# A nanobody against UPF0102 protein GX604_01360

The target was UPF0102 protein GX604_01360 from an Actinomycetes bacterium, possibly a single domain of it. Nothing was measured in a laboratory: structures and outcomes alike were computed.

Target sequence: MKVTSTSKGRLAEDVALLHVENLGWEVLATRFHTPAGEVDILAWDQGCLVVIEVKARSGVRYGEGLEAVGPRKVRRLLGAAAYWLAGLERPPVMGVRLDVIVVELDTNSPRLLRHLRDVLAA

Starting nanobody: DVQLQASGGGSVQAGGSLRLSCVASQNIDSFSSMGWYRQVPGSQRERVALIGYGLTIYAGSVEGRFTISRDNAKNSIYLQMNNLKPEDSAVYYCRALDNGVYWGQGTQVTVSS

Numbering runs sequentially along each chain, rather than by an antibody scheme. The starting design lay across a target helix and the neighbouring strands. Its CDR2 loop met the helix from Arg10 to Glu21, and its Arg95 formed a salt bridge with Glu21. In CDR3, Leu97 rested against the target's Leu17, Val27, Ala29 and Thr30, while Asp98 and Asn99 made backbone hydrogen bonds to Thr30. CDR1 reached the target's Thr30 and Arg31.

Each trial was made on, and compared with, the best design so far, called the reference.

## L50R

With L50R, the binder was predicted to bind more tightly. Leu50 in CDR2 had lain against the target's Glu21. Arginine formed salt bridges with both Asp14 and Glu21 and packed against Leu18, although the binder's Ser32 and Arg47 lost some contacts. A positive charge probably suited this acidic helix face better than a hydrocarbon. The edit was kept.

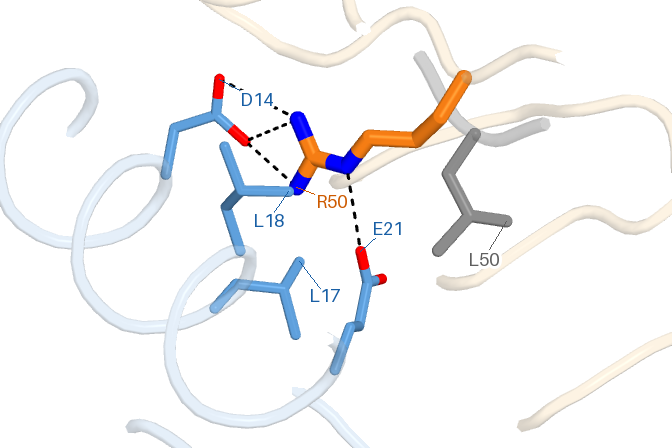
L50R beside Asp14, Leu17, Leu18 and Glu21, with the old side chain gray, the new one orange and target residues blue. Dashes in these pictures mark polar contacts in a single prediction; the discussion ignores those that don't recur across predictions.

## D98G

The predicted consequence of D98G for complex formation was a gain. This CDR3 position kept the same backbone hydrogen bonds to the target's Thr30, so the contacts did not explain the difference. Glycine may have let the loop fit the strand with less strain. It joined the reference.

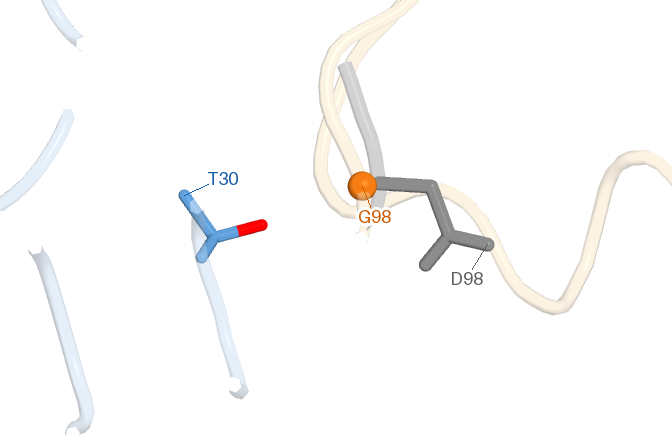
D98G beside the target's Thr30.

## D29E

For D29E, binding was expected to hold. Both residues at this CDR1 position bonded to the target's Arg10 through their backbone, which a longer side chain would hardly alter. Asp29 stayed.

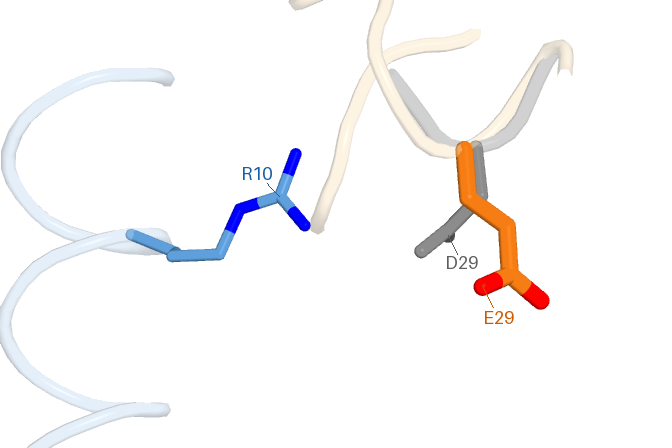
D29E beside the target's Arg10.

## G98T

G98T made the binder a poorer predicted partner than the reference. The backbone bonds to the target's Thr30 again survived. Since glycine outdid both aspartate and the branched threonine, backbone freedom may have mattered here. Gly98 stayed.

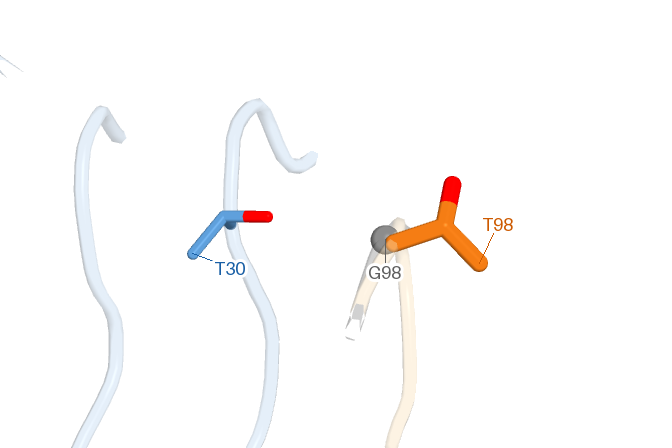
G98T beside the target's Thr30.

## G52L+G54V+L55N

As for G52L+G54V+L55N, the modelled binder held the target more tightly. In CDR2, Gly52 had only grazed the target's Asp14, whereas leucine packed against Asp14, Leu17 and Leu18. Val54 added contact with Leu11. Asn55 exchanged leucine's packing for a side-chain hydrogen bond to Asp14.

The binder's Leu97 regained contact with Ala29, while Arg50 let go of Asp14 and Leu18, and Arg47 of Asn22. The loop seemed better matched to the helix's mix of oily and charged groups, though no single edit could be credited. All three were carried forward.

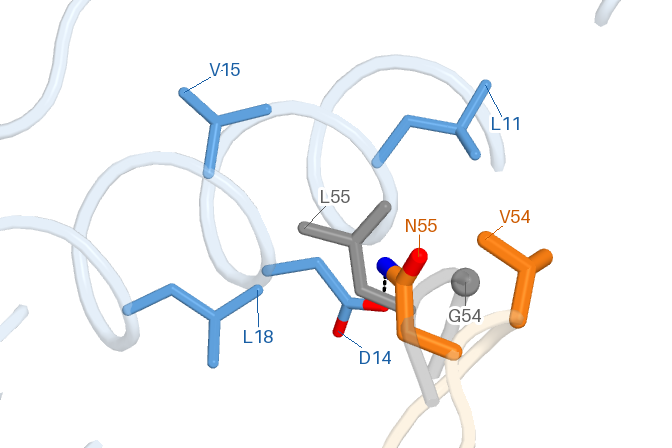
L55N+G54V beside the target's Leu11, Asp14, Val15 and Leu18.

## N55M+N99Y+G100F

With N55M+N99Y+G100F, predicted binding was far weaker. Met55 packed against the target's Leu11, Asp14 and Leu18 but lacked asparagine's side-chain hydrogen bond. In CDR3, Tyr99 shifted its packing from the target's Phe32 to His33, and Phe100 merely brushed Leu28. The lost bond or the added bulk could have been responsible. None was kept.

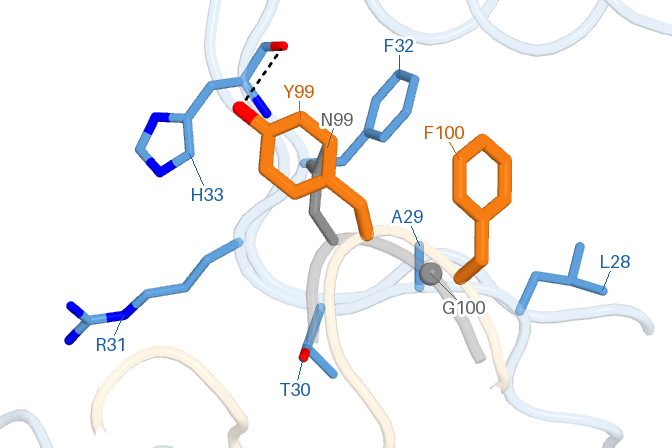
N99Y+G100F beside the target's Leu28 through His33.

## L97V

The computed effect of L97V was a loss. Leucine had filled a largely nonpolar patch formed by the target's Leu17, Val27, Ala29 and Thr30. Valine only skimmed Val27 and Thr30, and was probably too short. A new salt bridge from the binder's Asp29 to Arg10 did not compensate, and Leu97 stayed.

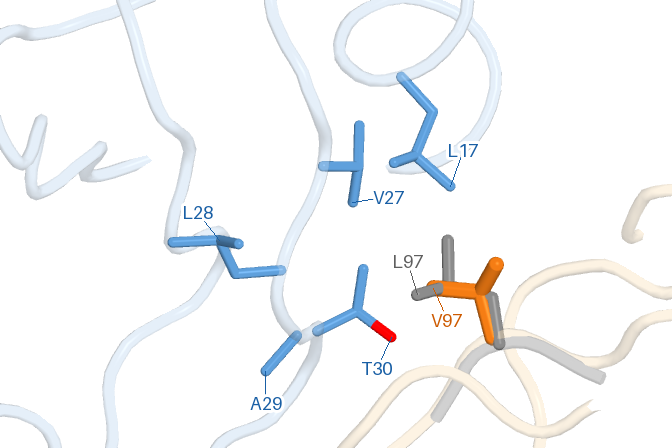
L97V beside the target's Leu17 and Val27 through Thr30.

## N55R+L97A+G98N

For N55R+L97A+G98N, binding was expected to fall sharply. No reliable pose emerged, so the new contacts were unknown. Shrinking Leu97 and replacing Gly98 echoed earlier losses, but replacing Asn55, a partner of the target's Asp14, may also have contributed. The set was dropped.

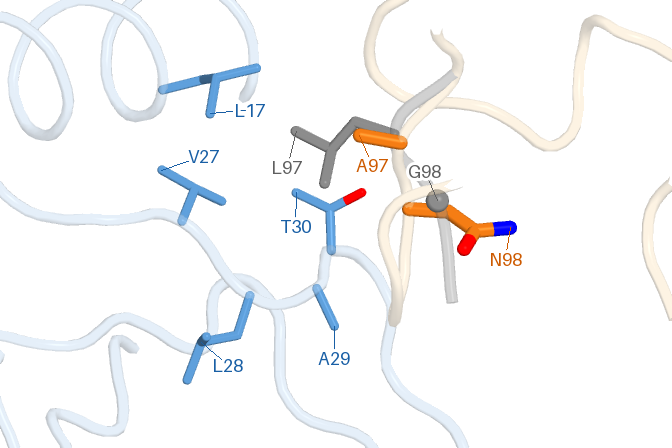
L97A+G98N laid onto the reference pose, near the target's Leu17 and Val27 through Thr30.

## S32K

S32K left the binder far inferior to the reference in predicted binding. Ser32 in CDR1 had hydrogen-bonded to the target's Thr30 and Arg31. Lysine instead reached the helix, bonding to Arg10's backbone, packing against Glu13 and Leu17, and forming a salt bridge with Asp14. The binder's Asn55 lost its backbone bond to Asp14, suggesting that lysine intruded on a site CDR2 already served. Ser32 stayed.

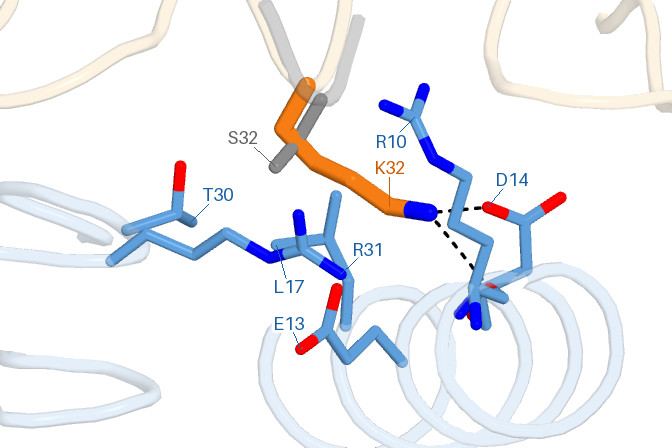
S32K among the target's Arg10, Glu13, Asp14, Leu17, Thr30 and Arg31.

## S30D

As for S30D, the modelled binder held the target much as the reference did. Serine and aspartate at this CDR1 position both had only glancing contact with the target's Arg31, and the added charge produced no salt bridge. The edit was not kept.

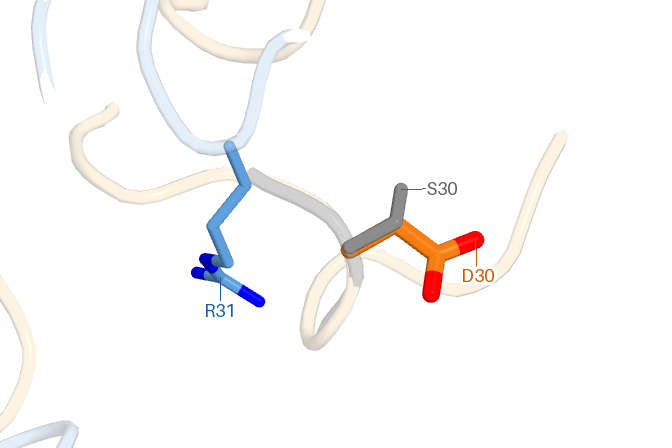
S30D beside the target's Arg31.

## L52A+Y53V+N55D

With L52A+Y53V+N55D, the binder was predicted to bind less tightly. Ala52 gave up the target's Leu17 and Leu18. Val53 packed against Leu11 and Asp14 but lost tyrosine's contacts with Ser7 and Arg10. Asp55 brought a like charge near Asp14, and neither it nor Val53 hydrogen-bonded there. The binder's Arg50 regained its bridge to Asp14, while Asn99 lost Phe32 and His33. With several plausible causes for the decline, the set was dropped.

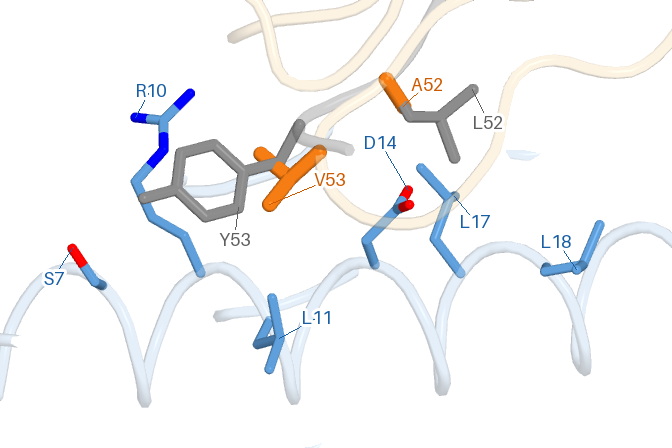
Y53V+L52A beside the target's Ser7, Arg10, Leu11, Asp14, Leu17 and Leu18.

## S32G

S32G made no appreciable difference to predicted complex formation. Serine's side-chain bonds disappeared, but the backbones of the binder's Gly32 and Leu97 bonded to the target's Thr30, and those of Asp29 and Ser30 to Arg31. Set against the lysine result, this suggested that smallness mattered more than the hydroxyl. The reference stood.

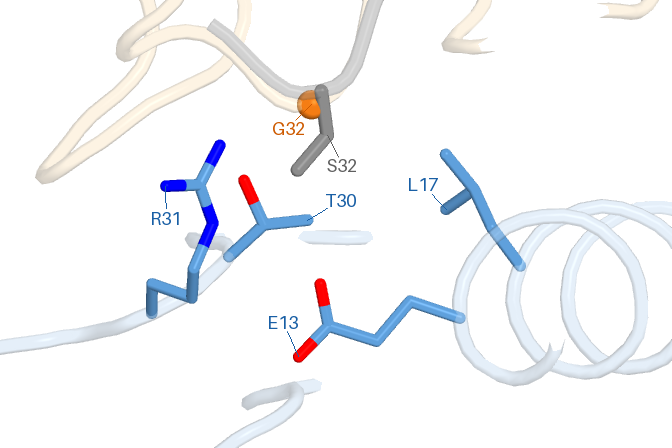
S32G near the target's Glu13, Leu17, Thr30 and Arg31.

## L97I

For L97I, binding was expected to stay level. Isoleucine lost the target's Leu17 and Ala29 but packed properly against Val27 and Thr30, as valine had not. Enough nonpolar bulk to reach the strand apparently sufficed. Leu97 remained.

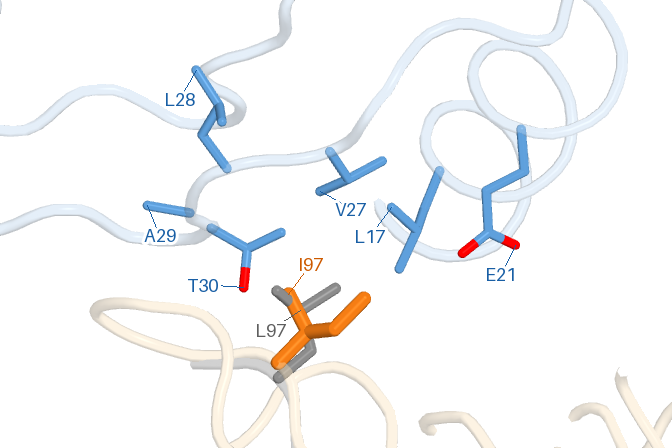
L97I near the target's Leu17, Glu21 and Val27 through Thr30.

## G100A

G100A put the binder on par with the reference in predicted binding. Like glycine, alanine stayed at the fringe of the target's Leu28 and Ala29. The binder's Asn99 lost its bond to the backbone of His33 at no evident cost. The edit was not adopted.

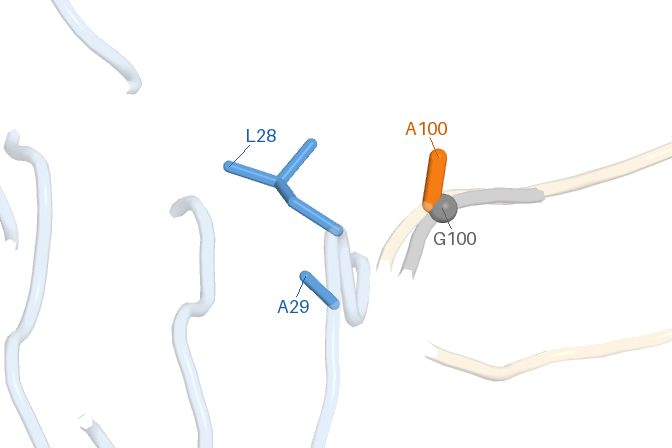
G100A beside the target's Leu28 and Ala29.

## Y53I+L97F+G98M

As for Y53I+L97F+G98M, the binder was predicted to hold the target far more loosely, and it found no dependable placement. The edits removed Tyr53's hydroxyl from the helix side and enlarged two CDR3 residues facing the strand. Crowding was plausible, but the causes could not be separated. None was kept.

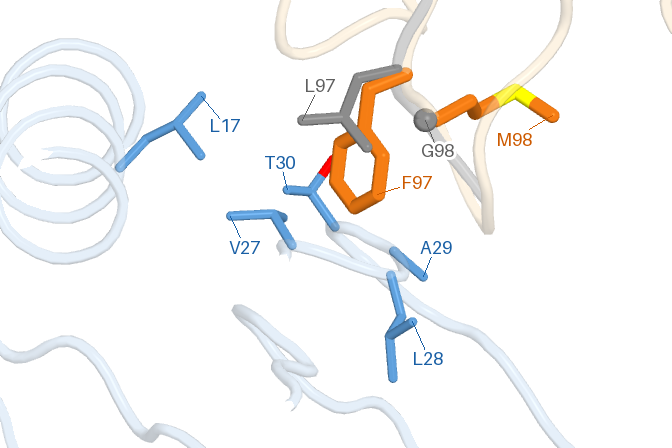
L97F+G98M laid onto the reference pose, near the target's Leu17 and Val27 through Thr30.

## G100R

With G100R, the binder was predicted to bind about as tightly as before. Even this long, positive side chain only brushed the target's Leu28 and Ala29, suggesting that it extended into solvent. Gly100 stayed.

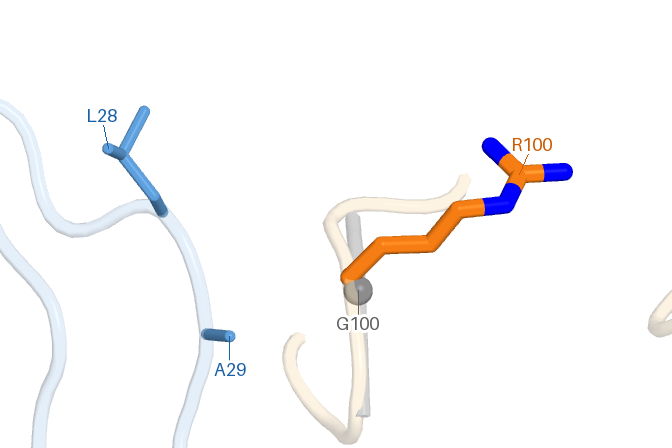
G100R beside the target's Leu28 and Ala29.

## G100D

G100D had no clear consequence for computed binding. Aspartate made the same marginal contact with the target's Leu28 and Ala29. Tolerance of either charge fitted an exposed position, and the reference was unchanged.

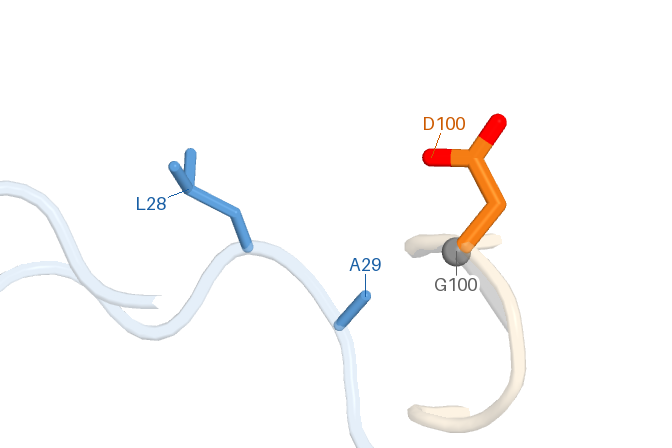
G100D beside the target's Leu28 and Ala29.

## L52Q+Y53E+N99T

For L52Q+Y53E+N99T, binding was expected to fall steeply, and the pose was too uncertain to interpret. Polar groups replaced two residues that had covered the helix's leucines, one adding negative charge near the target's Asp14. That may have hurt, though the loss of the binder's Asn99 beside Phe32 and His33 could also have counted. The set was dropped.

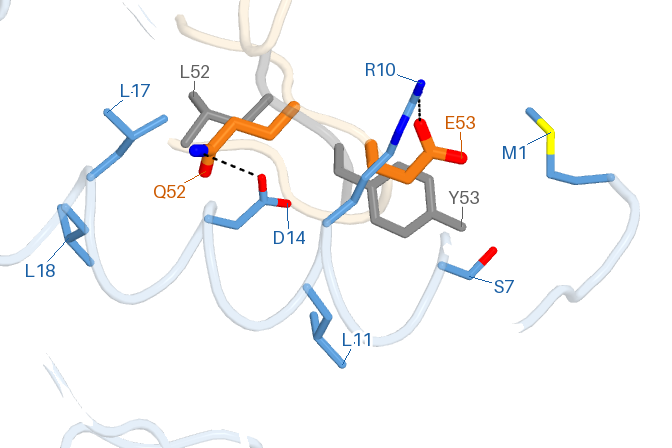
Y53E+L52Q laid near the target's Ser7, Arg10, Leu11, Asp14, Leu17 and Leu18.

## R95I

R95I made the binder inferior to the reference in predicted binding. By then Arg95, at the base of CDR3, no longer bridged to the target's Glu21 and only grazed Val27. Isoleucine made no consistent contact. So small a change did not explain the loss; arginine may have supported the loop or complemented the acidic helix from a distance. Arg95 stayed.

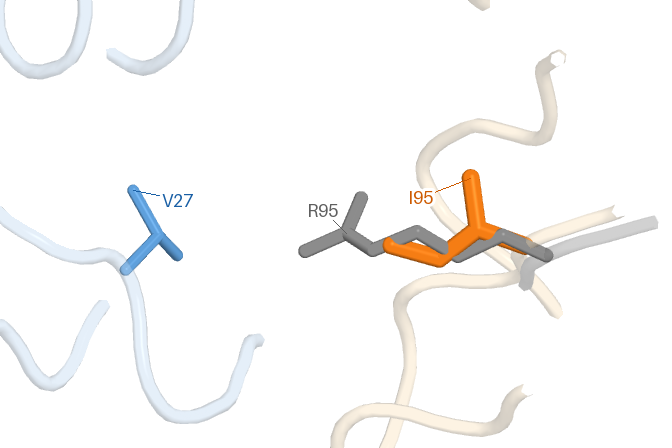
R95I near the target's Val27.

## The final design

The best design carried L50R+G52L+G54V+L55N+D98G. Its interface was confidently modelled, and its predicted binding was far better than that of the starting design.

Final sequence: DVQLQASGGGSVQAGGSLRLSCVASQNIDSFSSMGWYRQVPGSQRERVARILYVNTIYAGSVEGRFTISRDNAKNSIYLQMNNLKPEDSAVYYCRALGNGVYWGQGTQVTVSS

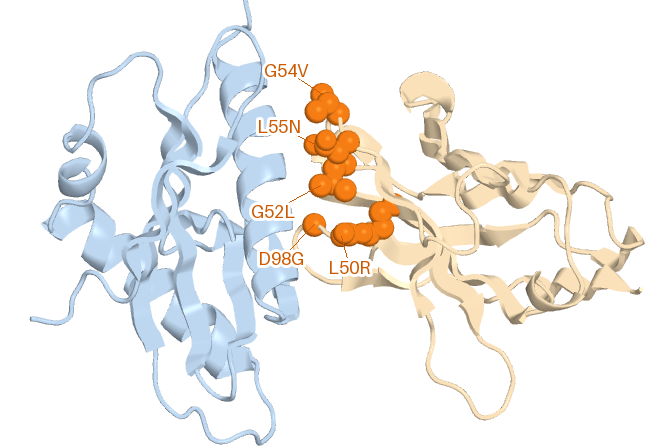
The final complex, with the target pale blue, the binder pale orange and side chains that differ from the start as orange spheres.

## What the target wants from a binder

On the helix, the predictions favored positive charge near the target's Glu21, supplied by the binder's Arg47 and Arg50, and nonpolar cover for Leu11, Leu17 and Leu18, supplied by Leu52, Tyr53, Val54 and Ile57. They also favored neutral hydrogen-bond donors around Asp14, from Asn55 and the CDR2 backbone. Positions 52 to 55 were changed only in groups, so the evidence supported their combination rather than any one residue.

On the strands, the predictions favored leucine or isoleucine at binder position 97, glycine at 98 bonding to the target's Thr30, and a small residue at 32. Arg95 was worth retaining despite its slight contact. Binder positions 29, 30 and 100 tolerated each single edit tried.

The predictions argued against shortening Leu97, replacing Gly98, placing a long lysine at 32, or stripping CDR2 of its nonpolar bulk while adding acid near the target's Asp14. A new salt bridge alone did not guarantee better predicted binding.